# Designing a minibinder against a PemK/MazF family toxin

The target is a type II toxin-antitoxin system PemK/MazF family toxin from Congzhengia: MNQIRTGDIFLVDFKADTSSNIIRGFRPAIVVKTSNNSPLIHLVPLSTSVRKKLNCFHIKITGYGLDKPSIALIEQICPMDKSKLGKKIGSISKKSELQHILNSVKHFFELDAA

The starting binder has 76 residues: MTVEEKLERAARRYPGNPNAAQIGAVMLMKTKEERRRAVEIMEERYGGRDPGFLASFKANVELYDMLERESAAAAA

The two are predicted to dock like this:
């Protein structure tokens, strides 16, 4: 893995050890933060499951190398060791869509202005 | 609440979900000083016992600090 950039989509093995209500299994994820100080990056998992109710932290993503329309689950943002990344699927090349995802992370942390 | 109390509250709110507990704790730490204090406490508690858990907490603090800087820059 030579370089990992914000907006890249990788296939990642989300193995939950115990009692997690979050997504499990081998799934695509969007890189939303990298670090020069740590091998850990932050990922937002993608799901193809249709939910009865979507909230403002569920963002529909189509294209960018994904086989199916997907939902980015902002509230399931997590740090992950770079060594856990599998195949690169693609990248969120539309800058306005990437910015929307990043703004939603800020909103989740309550760091957008008021 | 003290930083110690904030760490305890977040851990109790999300039993069995360590990532949610860390995210919740970081969100309760409204200043950089509080977040630095939290890292020091977590280093004392988990350094040498669970370095992966500690590394994840530091990464979540780093994420929050970055987002806070970006939010401040956008408001300028």
């Amino acid at each position: 893995m030579n370089q990992i950039r914000t907006g890249d989509i990788f296939l990642v093995d989300f193995k939950a050890d115990t009692s997690s209500n979050i997504i499990r299994g081998f799934r695509p994820a969007i890189v939303v933060k990298t670090s020069n100080n740590s091998p850990l990056i932050h990922l937002v998992p993608l799901s193809t499951s249709v939910r009865k109710k979507l909230n403002c932290f569920h963002i529909k993503i189509t294209g960018y190398g994904l086989d199916k329309p997907s939902i980015a689950l902002i509230e399931q943002i997590c740090p992950m060791d770079k060594s856990k990344l599998g195949k690169k699927i693609g990248s969120i090349s539309k800058k306005s869509e990437l910015q929307h995802i990043l703004n939603s992370v800020k909103h989740f942390f309550e760091l957008d202005a008021a | 609440m003290t930083v110690e109390e904030k760490l305890e509250r977040a851990a109790r709110r999300y039993p069995g979900n360590p990532n949610a507990a860390q995210i919740g704790a970081v969100m309760l730490m409204k200043t950089k000083e509080e977040r630095r204090r939290a890292v020091e406490i977590m280093e004392e508690r988990y350094g040498g016992r669970d370095p992966g858990f500690l590394a994840s907490f530091k990464a979540n603090v780093e994420l929050y600090d970055m987002l806070e800087r970006e939010s401040a820059a956008a408001a300028a």

The site centers on the target's Phe109 and Leu111, with further nonpolar surface at Leu40, Cys78 and Pro79. Polar partners on the target include His42, Lys33, Lys106 and the backbone of Ile77. The binder covers this surface with helices 2 and 4.

All structures and binding outcomes here are computed, not measured. Each mutant is built on and compared with the reference, meaning the best design so far.

## 1. Asn19→Tyr/Glu68→Phe

The binder's Asn19 hydrogen-bonds to the target's Ile77 backbone and rests against Cys78, while its Glu68 grazes target Leu111. With both edits, the modelled complex appears far less stable than the reference. No reliable binding arrangement emerges. Losing the backbone bond may matter, but the two edits cannot be separated.

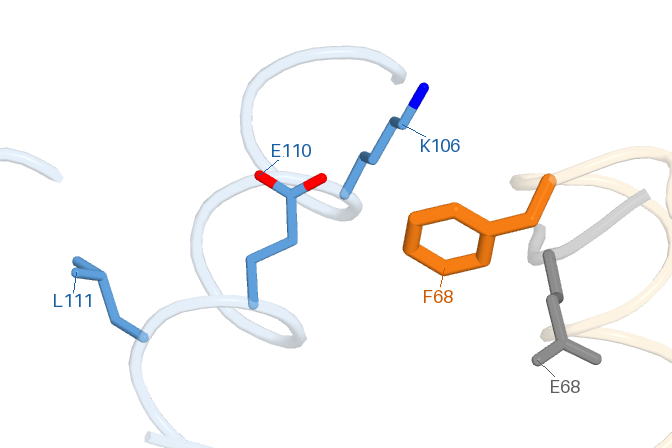
Glu68→Phe near target Lys106, Glu110 and Leu111, with the old side chain gray, the new one orange and target residues blue. Dashes in these pictures mark polar contacts in a single prediction; the text counts only contacts that most of the models share.

## 2. Met27→Tyr

Met27, on binder helix 2, lies against target Phe109 and Glu110. The edit is predicted to be strongly unfavorable for binding. Tyrosine keeps both neighbors and adds a hydrogen bond to Glu110, but binder Ser71 loses its bond to the target's Leu111 backbone, and binder Glu62 its packing against target Lys33. The rigid ring may unsettle the wider interface.

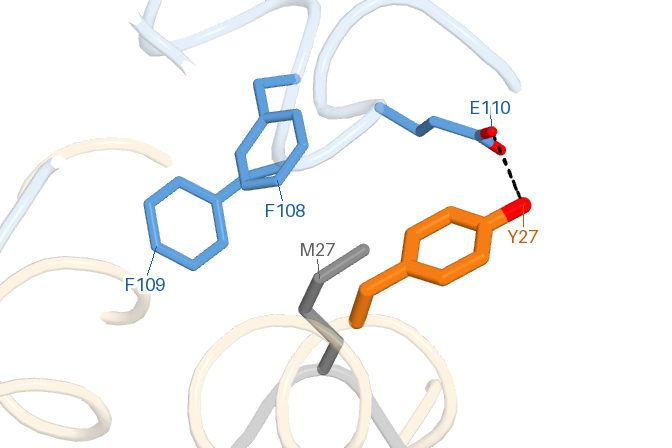
Met27→Tyr beside target Phe108, Phe109 and Glu110.

## 3. Ser56→Thr

Ser56, on binder helix 4, only skims target Leu40 and Pro79. Predicted affinity is higher than the reference's, so this mutant becomes the reference. Threonine settles against Pro79, and its extra methyl group may improve the local fit.

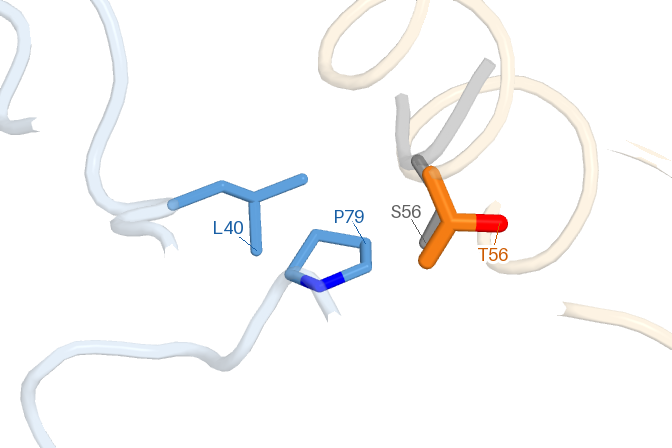
Ser56→Thr with target Leu40 and Pro79.

## 4. Thr56→Ala/Glu62→Asp

Binder Thr56 contacts target Pro79, and binder Glu62 forms a salt bridge with target Lys33. Carrying these edits, the complex is predicted to be about as stable as the reference, which stays. Both shorter side chains retain only faint contact. Apparently neither interaction is essential, so packing against Pro79 is at best a partial explanation for threonine's earlier gain.

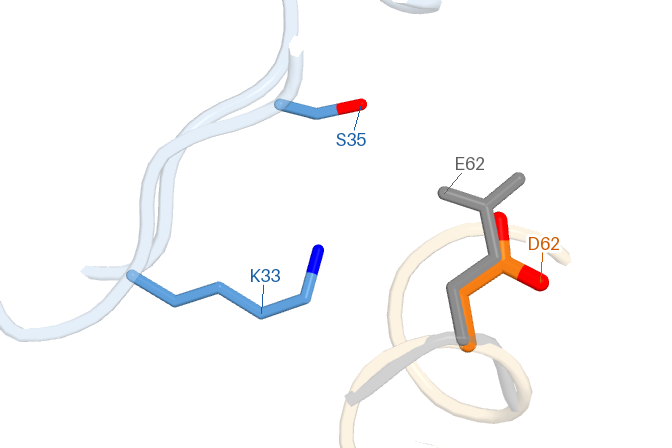
Glu62→Asp with target Lys33 and Ser35.

## 5. Met27→Arg

The binder's Met27 offers a flexible, uncharged chain to target Phe109 and Glu110. Arginine is computed to be highly unfavorable for binding. It gains a salt bridge to target Glu110 and a bond to the Phe108 backbone, and binder Ile23 also reaches Phe108. However, binder Glu70 loses its packing against target Lys106, and binder Ser71 again loses its backbone bond. As with tyrosine, local polar gains seem to come at helix 4's expense.

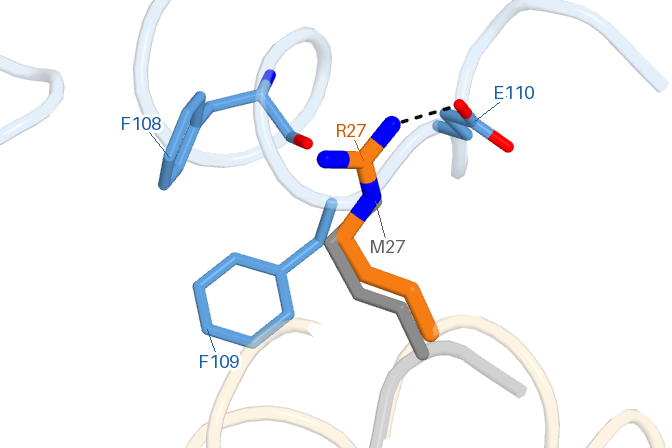
Met27→Arg beside target Phe108, Phe109 and Glu110.

## 6. Met66→Tyr

Binder Met66 leans on target Lys33. The mutant's expected affinity is similar to the reference's, and methionine stays. Tyrosine covers the same lysine, while binder Glu70 loses its packing against target Lys106. Either side chain can probably serve as a surface for the hydrocarbon part of Lys33.

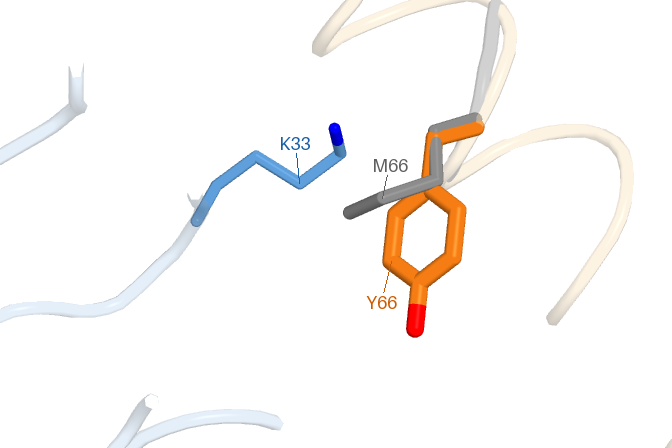
Met66→Tyr next to target Lys33.

## 7. Glu70→Trp

Binder Glu70 lies along target Lys106 and forms a salt bridge with it. With tryptophan, the modelled complex looks much less stable than the reference. The ring meets target Gln99 and Leu102 instead, which apparently falls well short of replacing the charge pair.

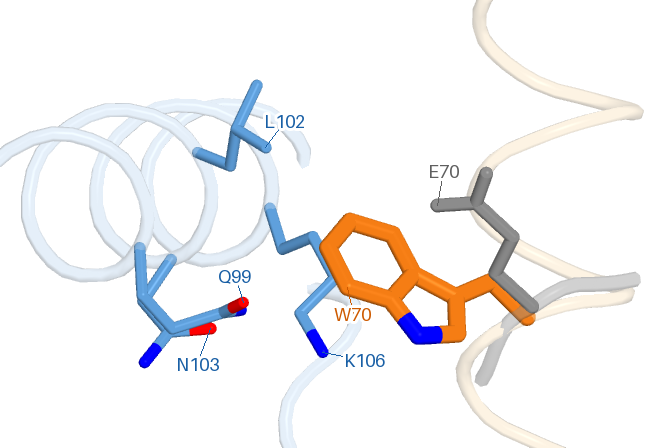
Glu70→Trp among target Gln99, Leu102, Asn103 and Lys106.

## 8. Leu67→Ala

Binder Leu67 touches target Lys106 and Phe109. The edit is predicted to be neutral for binding and is not kept. The binder adopts a different pose, with alanine just brushing target Lys33, Thr34 and Ser35. The tie therefore does not show that leucine is dispensable in the original arrangement.

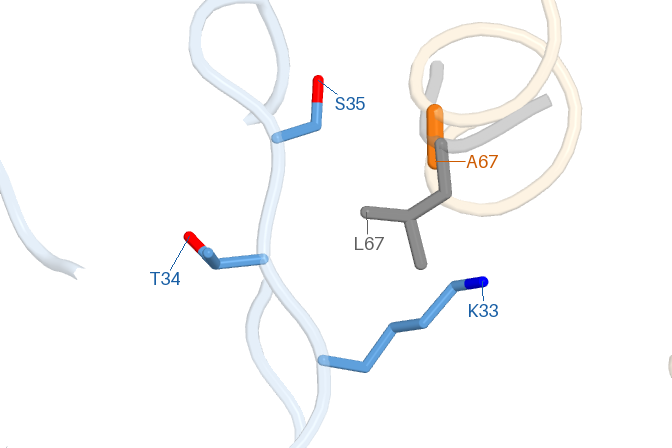
Leu67→Ala near target Lys33, Thr34 and Ser35, with the old binder overlaid on the new pose.

## 9. Gly16→Thr/Thr56→Lys

Gly16 sits in a binder loop without consistent target contact, and binder Thr56 rests on target Pro79. Computed affinity is higher than the reference's, and both edits are carried forward. Thr16 lightly touches target Ser19, while Lys56 maintains the Pro79 contact. Threonine might stiffen the loop, or lysine might suit this edge of the site, but neither edit can take the credit alone.

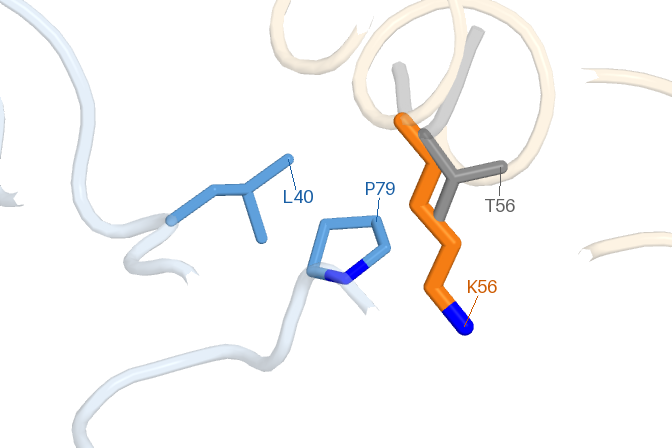
Thr56→Lys with target Leu40 and Pro79.

## 10. Glu62→Asp

Binder Glu62 still pairs with target Lys33. With this edit alone, the predicted complex is about as stable as the reference, so glutamate remains. Aspartate, one methylene shorter, hardly reaches the lysine. Together with mutant 4, this suggests that the salt bridge contributes little, at least while the position stays acidic.

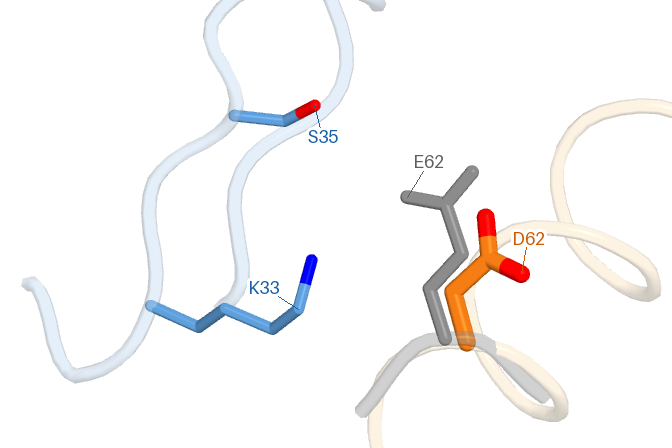
Glu62→Asp beside target Lys33 and Ser35.

## 11. Asn19→Gln/Ile23→Thr

Binder Asn19 engages the target's Ile77 backbone and Cys78, and binder Ile23 sits against target Phe108 and Phe109. The pair of edits is predicted to be very unfavorable for binding. Glutamine touches target Cys78 and Pro79 but misses the backbone bond, and threonine keeps only Phe109. An overlong amide, reduced hydrophobic cover or both could be responsible.

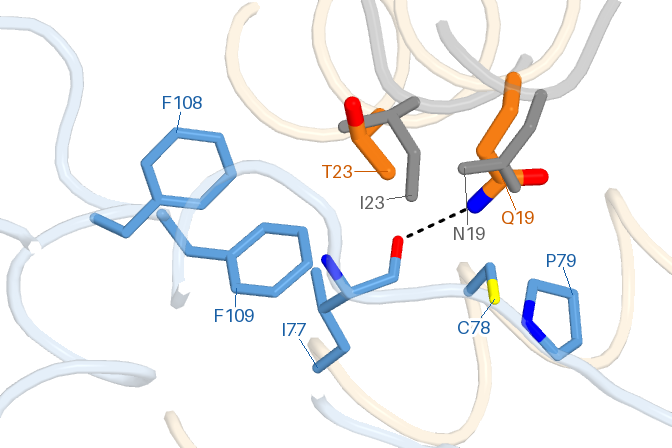
Asn19→Gln/Ile23→Thr with target Ile77, Cys78, Pro79, Phe108 and Phe109.

## 12. Leu63→Thr

Binder Leu63 nestles among target Lys33, His42 and Phe109. Predicted affinity falls far below the reference's. The binder shifts to another pose, where threonine contacts and hydrogen-bonds to target Ser38. A small polar side chain probably cannot fill the central space that leucine occupies.

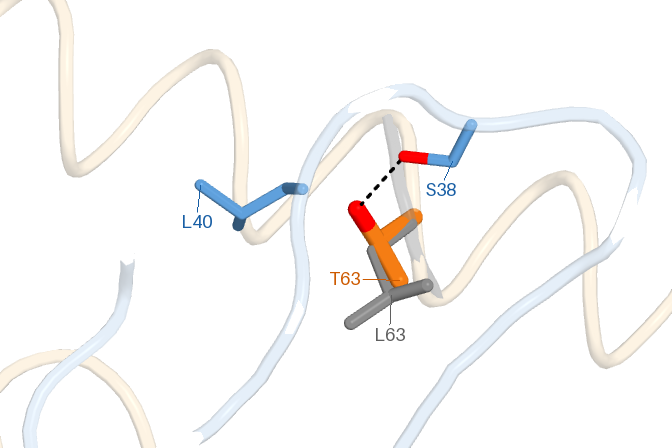
Leu63→Thr near target Ser38 and Leu40, with the old binder overlaid on the new pose.

## 13. Asn60→Tyr/Tyr64→Met

Binder Asn60 hydrogen-bonds to target His42 and touches Pro79, while binder Tyr64 covers target Phe109 and Leu111. Carrying both edits, the modelled complex appears far less stable than the reference.

Tyr60 trades the His42 bond for one to the target's Ile77 backbone and lies across Ile77, Cys78 and Pro79. Binder Asn19 loses its hold there, as though displaced by the ring, and Met64 retains only Phe109. Binder Ala59 also moves from target Leu40 to Pro79, and binder Glu70 gains a salt bridge to target Lys33. Either edit could drive the loss.

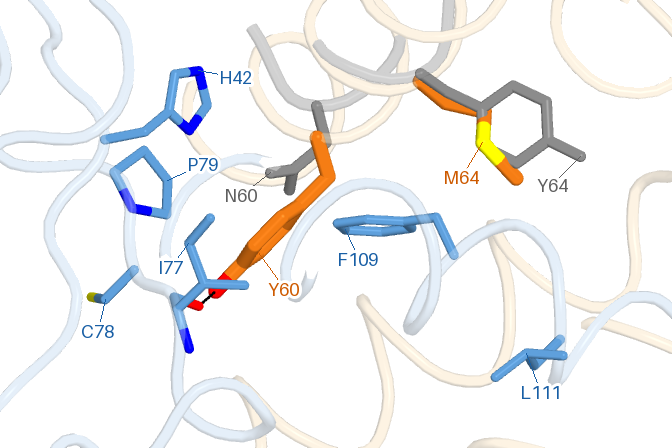
Asn60→Tyr/Tyr64→Met with target His42, Ile77, Cys78, Pro79, Phe109 and Leu111.

## 14. Asn60→His

In the reference, binder Asn60 bonds to target His42 and rests against Pro79. Histidine is predicted to be favorable for binding and joins the reference. It preserves both interactions, although binder Ser71 loses its packing against target Leu111. The contacts do not explain the gain, but the compact ring may fill the space better while still hydrogen-bonding.

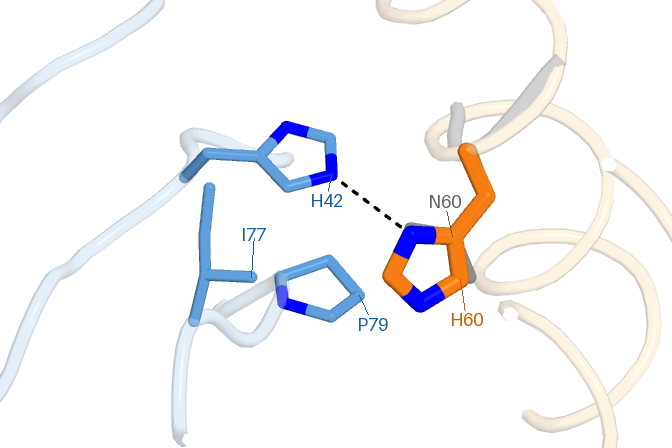
Asn60→His with target His42, Ile77 and Pro79.

## 15. Glu70→Thr

Binder Glu70 meets target Lys106 through both packing and charge. Expected affinity is lower than the reference's. Threonine manages a hydrogen bond to that lysine but no salt bridge, and binder Glu62 loses its packing against target Lys33. Keeping some link to Lys106 may be why this costs less than tryptophan does.

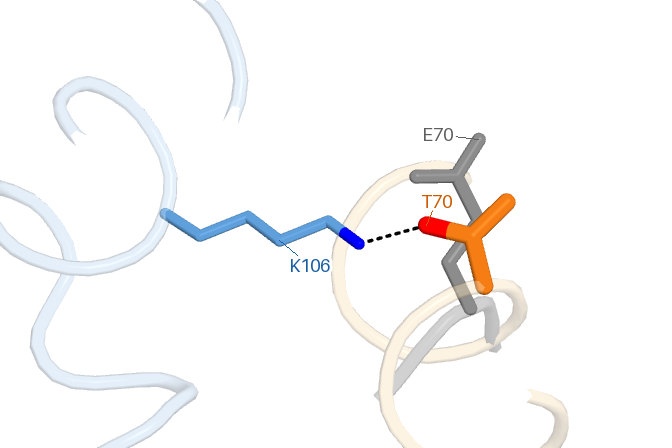
Glu70→Thr next to target Lys106.

## 16. Ala59→Ser

Binder Ala59 sets its methyl group against target Leu40. With serine, the computed complex appears much less stable than the reference. The Leu40 contact persists and binder Leu67 even reaches target Leu111, so the contacts do not account for the drop. Burying an unpaired hydroxyl or weakening the helix are plausible causes.

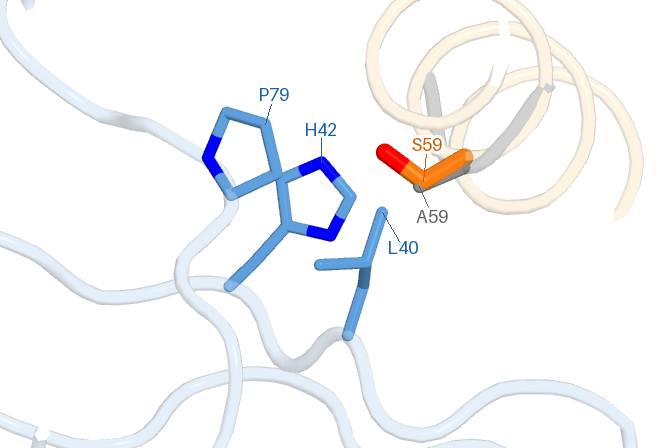
Ala59→Ser with target Leu40, His42 and Pro79.

## 17. Pro18→Arg/Asn19→Glu

Binder Pro18 has no lasting target contact, while its neighbor Asn19 holds the target's Ile77 backbone and touches Cys78. Together the edits are predicted to be strongly unfavorable for binding. Arginine finds no regular partner, and glutamate only skirts target Ile77, Cys78 and Pro79. A carboxylate cannot donate a hydrogen bond as asparagine can, which may explain the loss, though replacing proline could also contribute.

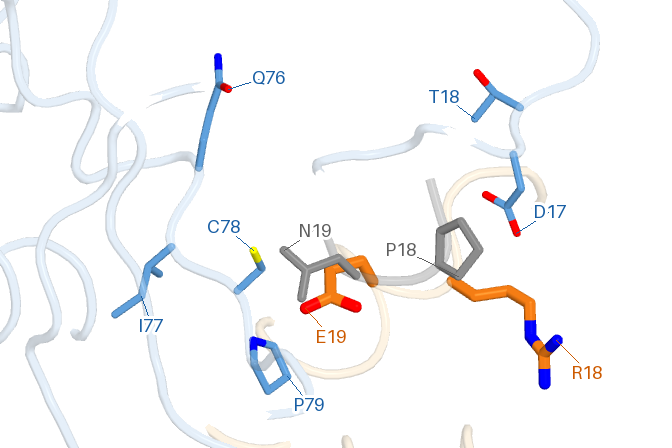
Pro18→Arg/Asn19→Glu near target Asp17, Thr18, Gln76, Ile77, Cys78 and Pro79.

## 18. Tyr64→Gln

Binder Tyr64 spans target Phe109 and Leu111. The mutant's predicted affinity is far lower than the reference's. Its placement on the target is too uncertain to assign new contacts. Glutamine likely lacks the broad nonpolar face that this patch needs.

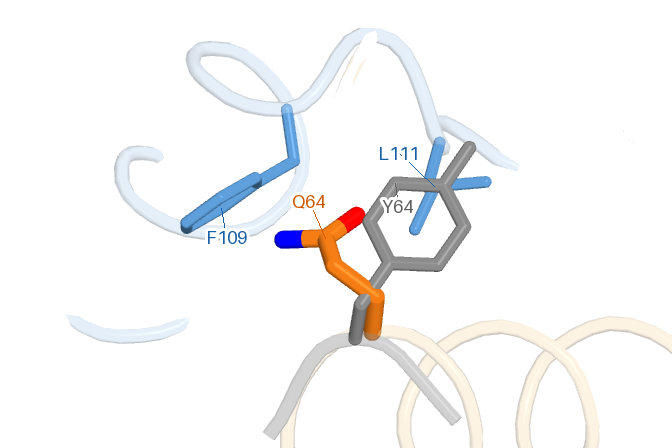
Tyr64→Gln near target Phe109 and Leu111, with the mutant overlaid on the earlier design's pose.

## 19. Lys56→Met

Binder Lys56 lies against target Pro79. Carrying methionine, the modelled complex appears less stable than the reference, so lysine stays. The Pro79 contact survives, leaving no clear structural explanation. Lysine's charged tip may suit a partly exposed position better than a long nonpolar chain does.

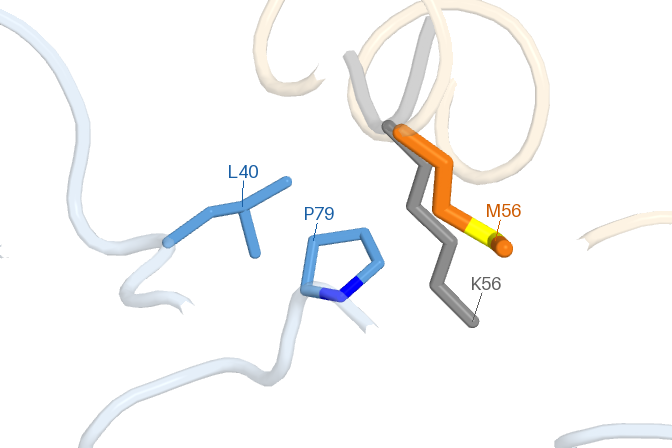
Lys56→Met with target Leu40 and Pro79.

## What this target wants from a binder

The best design overall carries Gly16→Thr/Ser56→Lys/Asn60→His. It is predicted to bind far better than the starting binder, and its interface is modelled with confidence.

Its sequence is: MTVEEKLERAARRYPTNPNAAQIGAVMLMKTKEERRRAVEIMEERYGGRDPGFLAKFKAHVELYDMLERESAAAAA

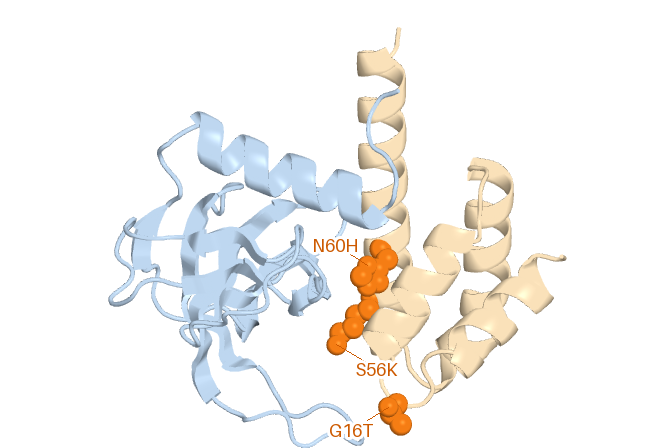
The whole final complex, with the target pale blue, the binder pale orange and side chains that differ from the start shown as orange spheres.

The predictions favor a nonpolar core on the binder: Leu63 and Tyr64 over target Phe109, with the tyrosine extending to Leu111, a flexible Met27 beside them, and Ala59 against target Leu40. Binder Ile23 and Leu67 also line this patch, though their individual value is less clear.

Around that core, they favor specific polar partners. Binder His60 bonds to target His42, and an acidic binder Glu70 pairs with target Lys106. The short amide of binder Asn19 appears to suit the target's Ile77 backbone, although every edit there comes with a second change. At the edge, they prefer lysine to methionine at binder position 56, with Thr16 retained alongside it. Binder position 62 tolerates aspartate, and 66 tolerates tyrosine.

The predictions argue against polar replacements at binder positions 59, 63 and 64, tyrosine or arginine at 27, and removing the charge at 70. They also caution against combinations that disturb binder Asn19, and against adding a hydrogen bond or salt bridge at the cost of the fit elsewhere.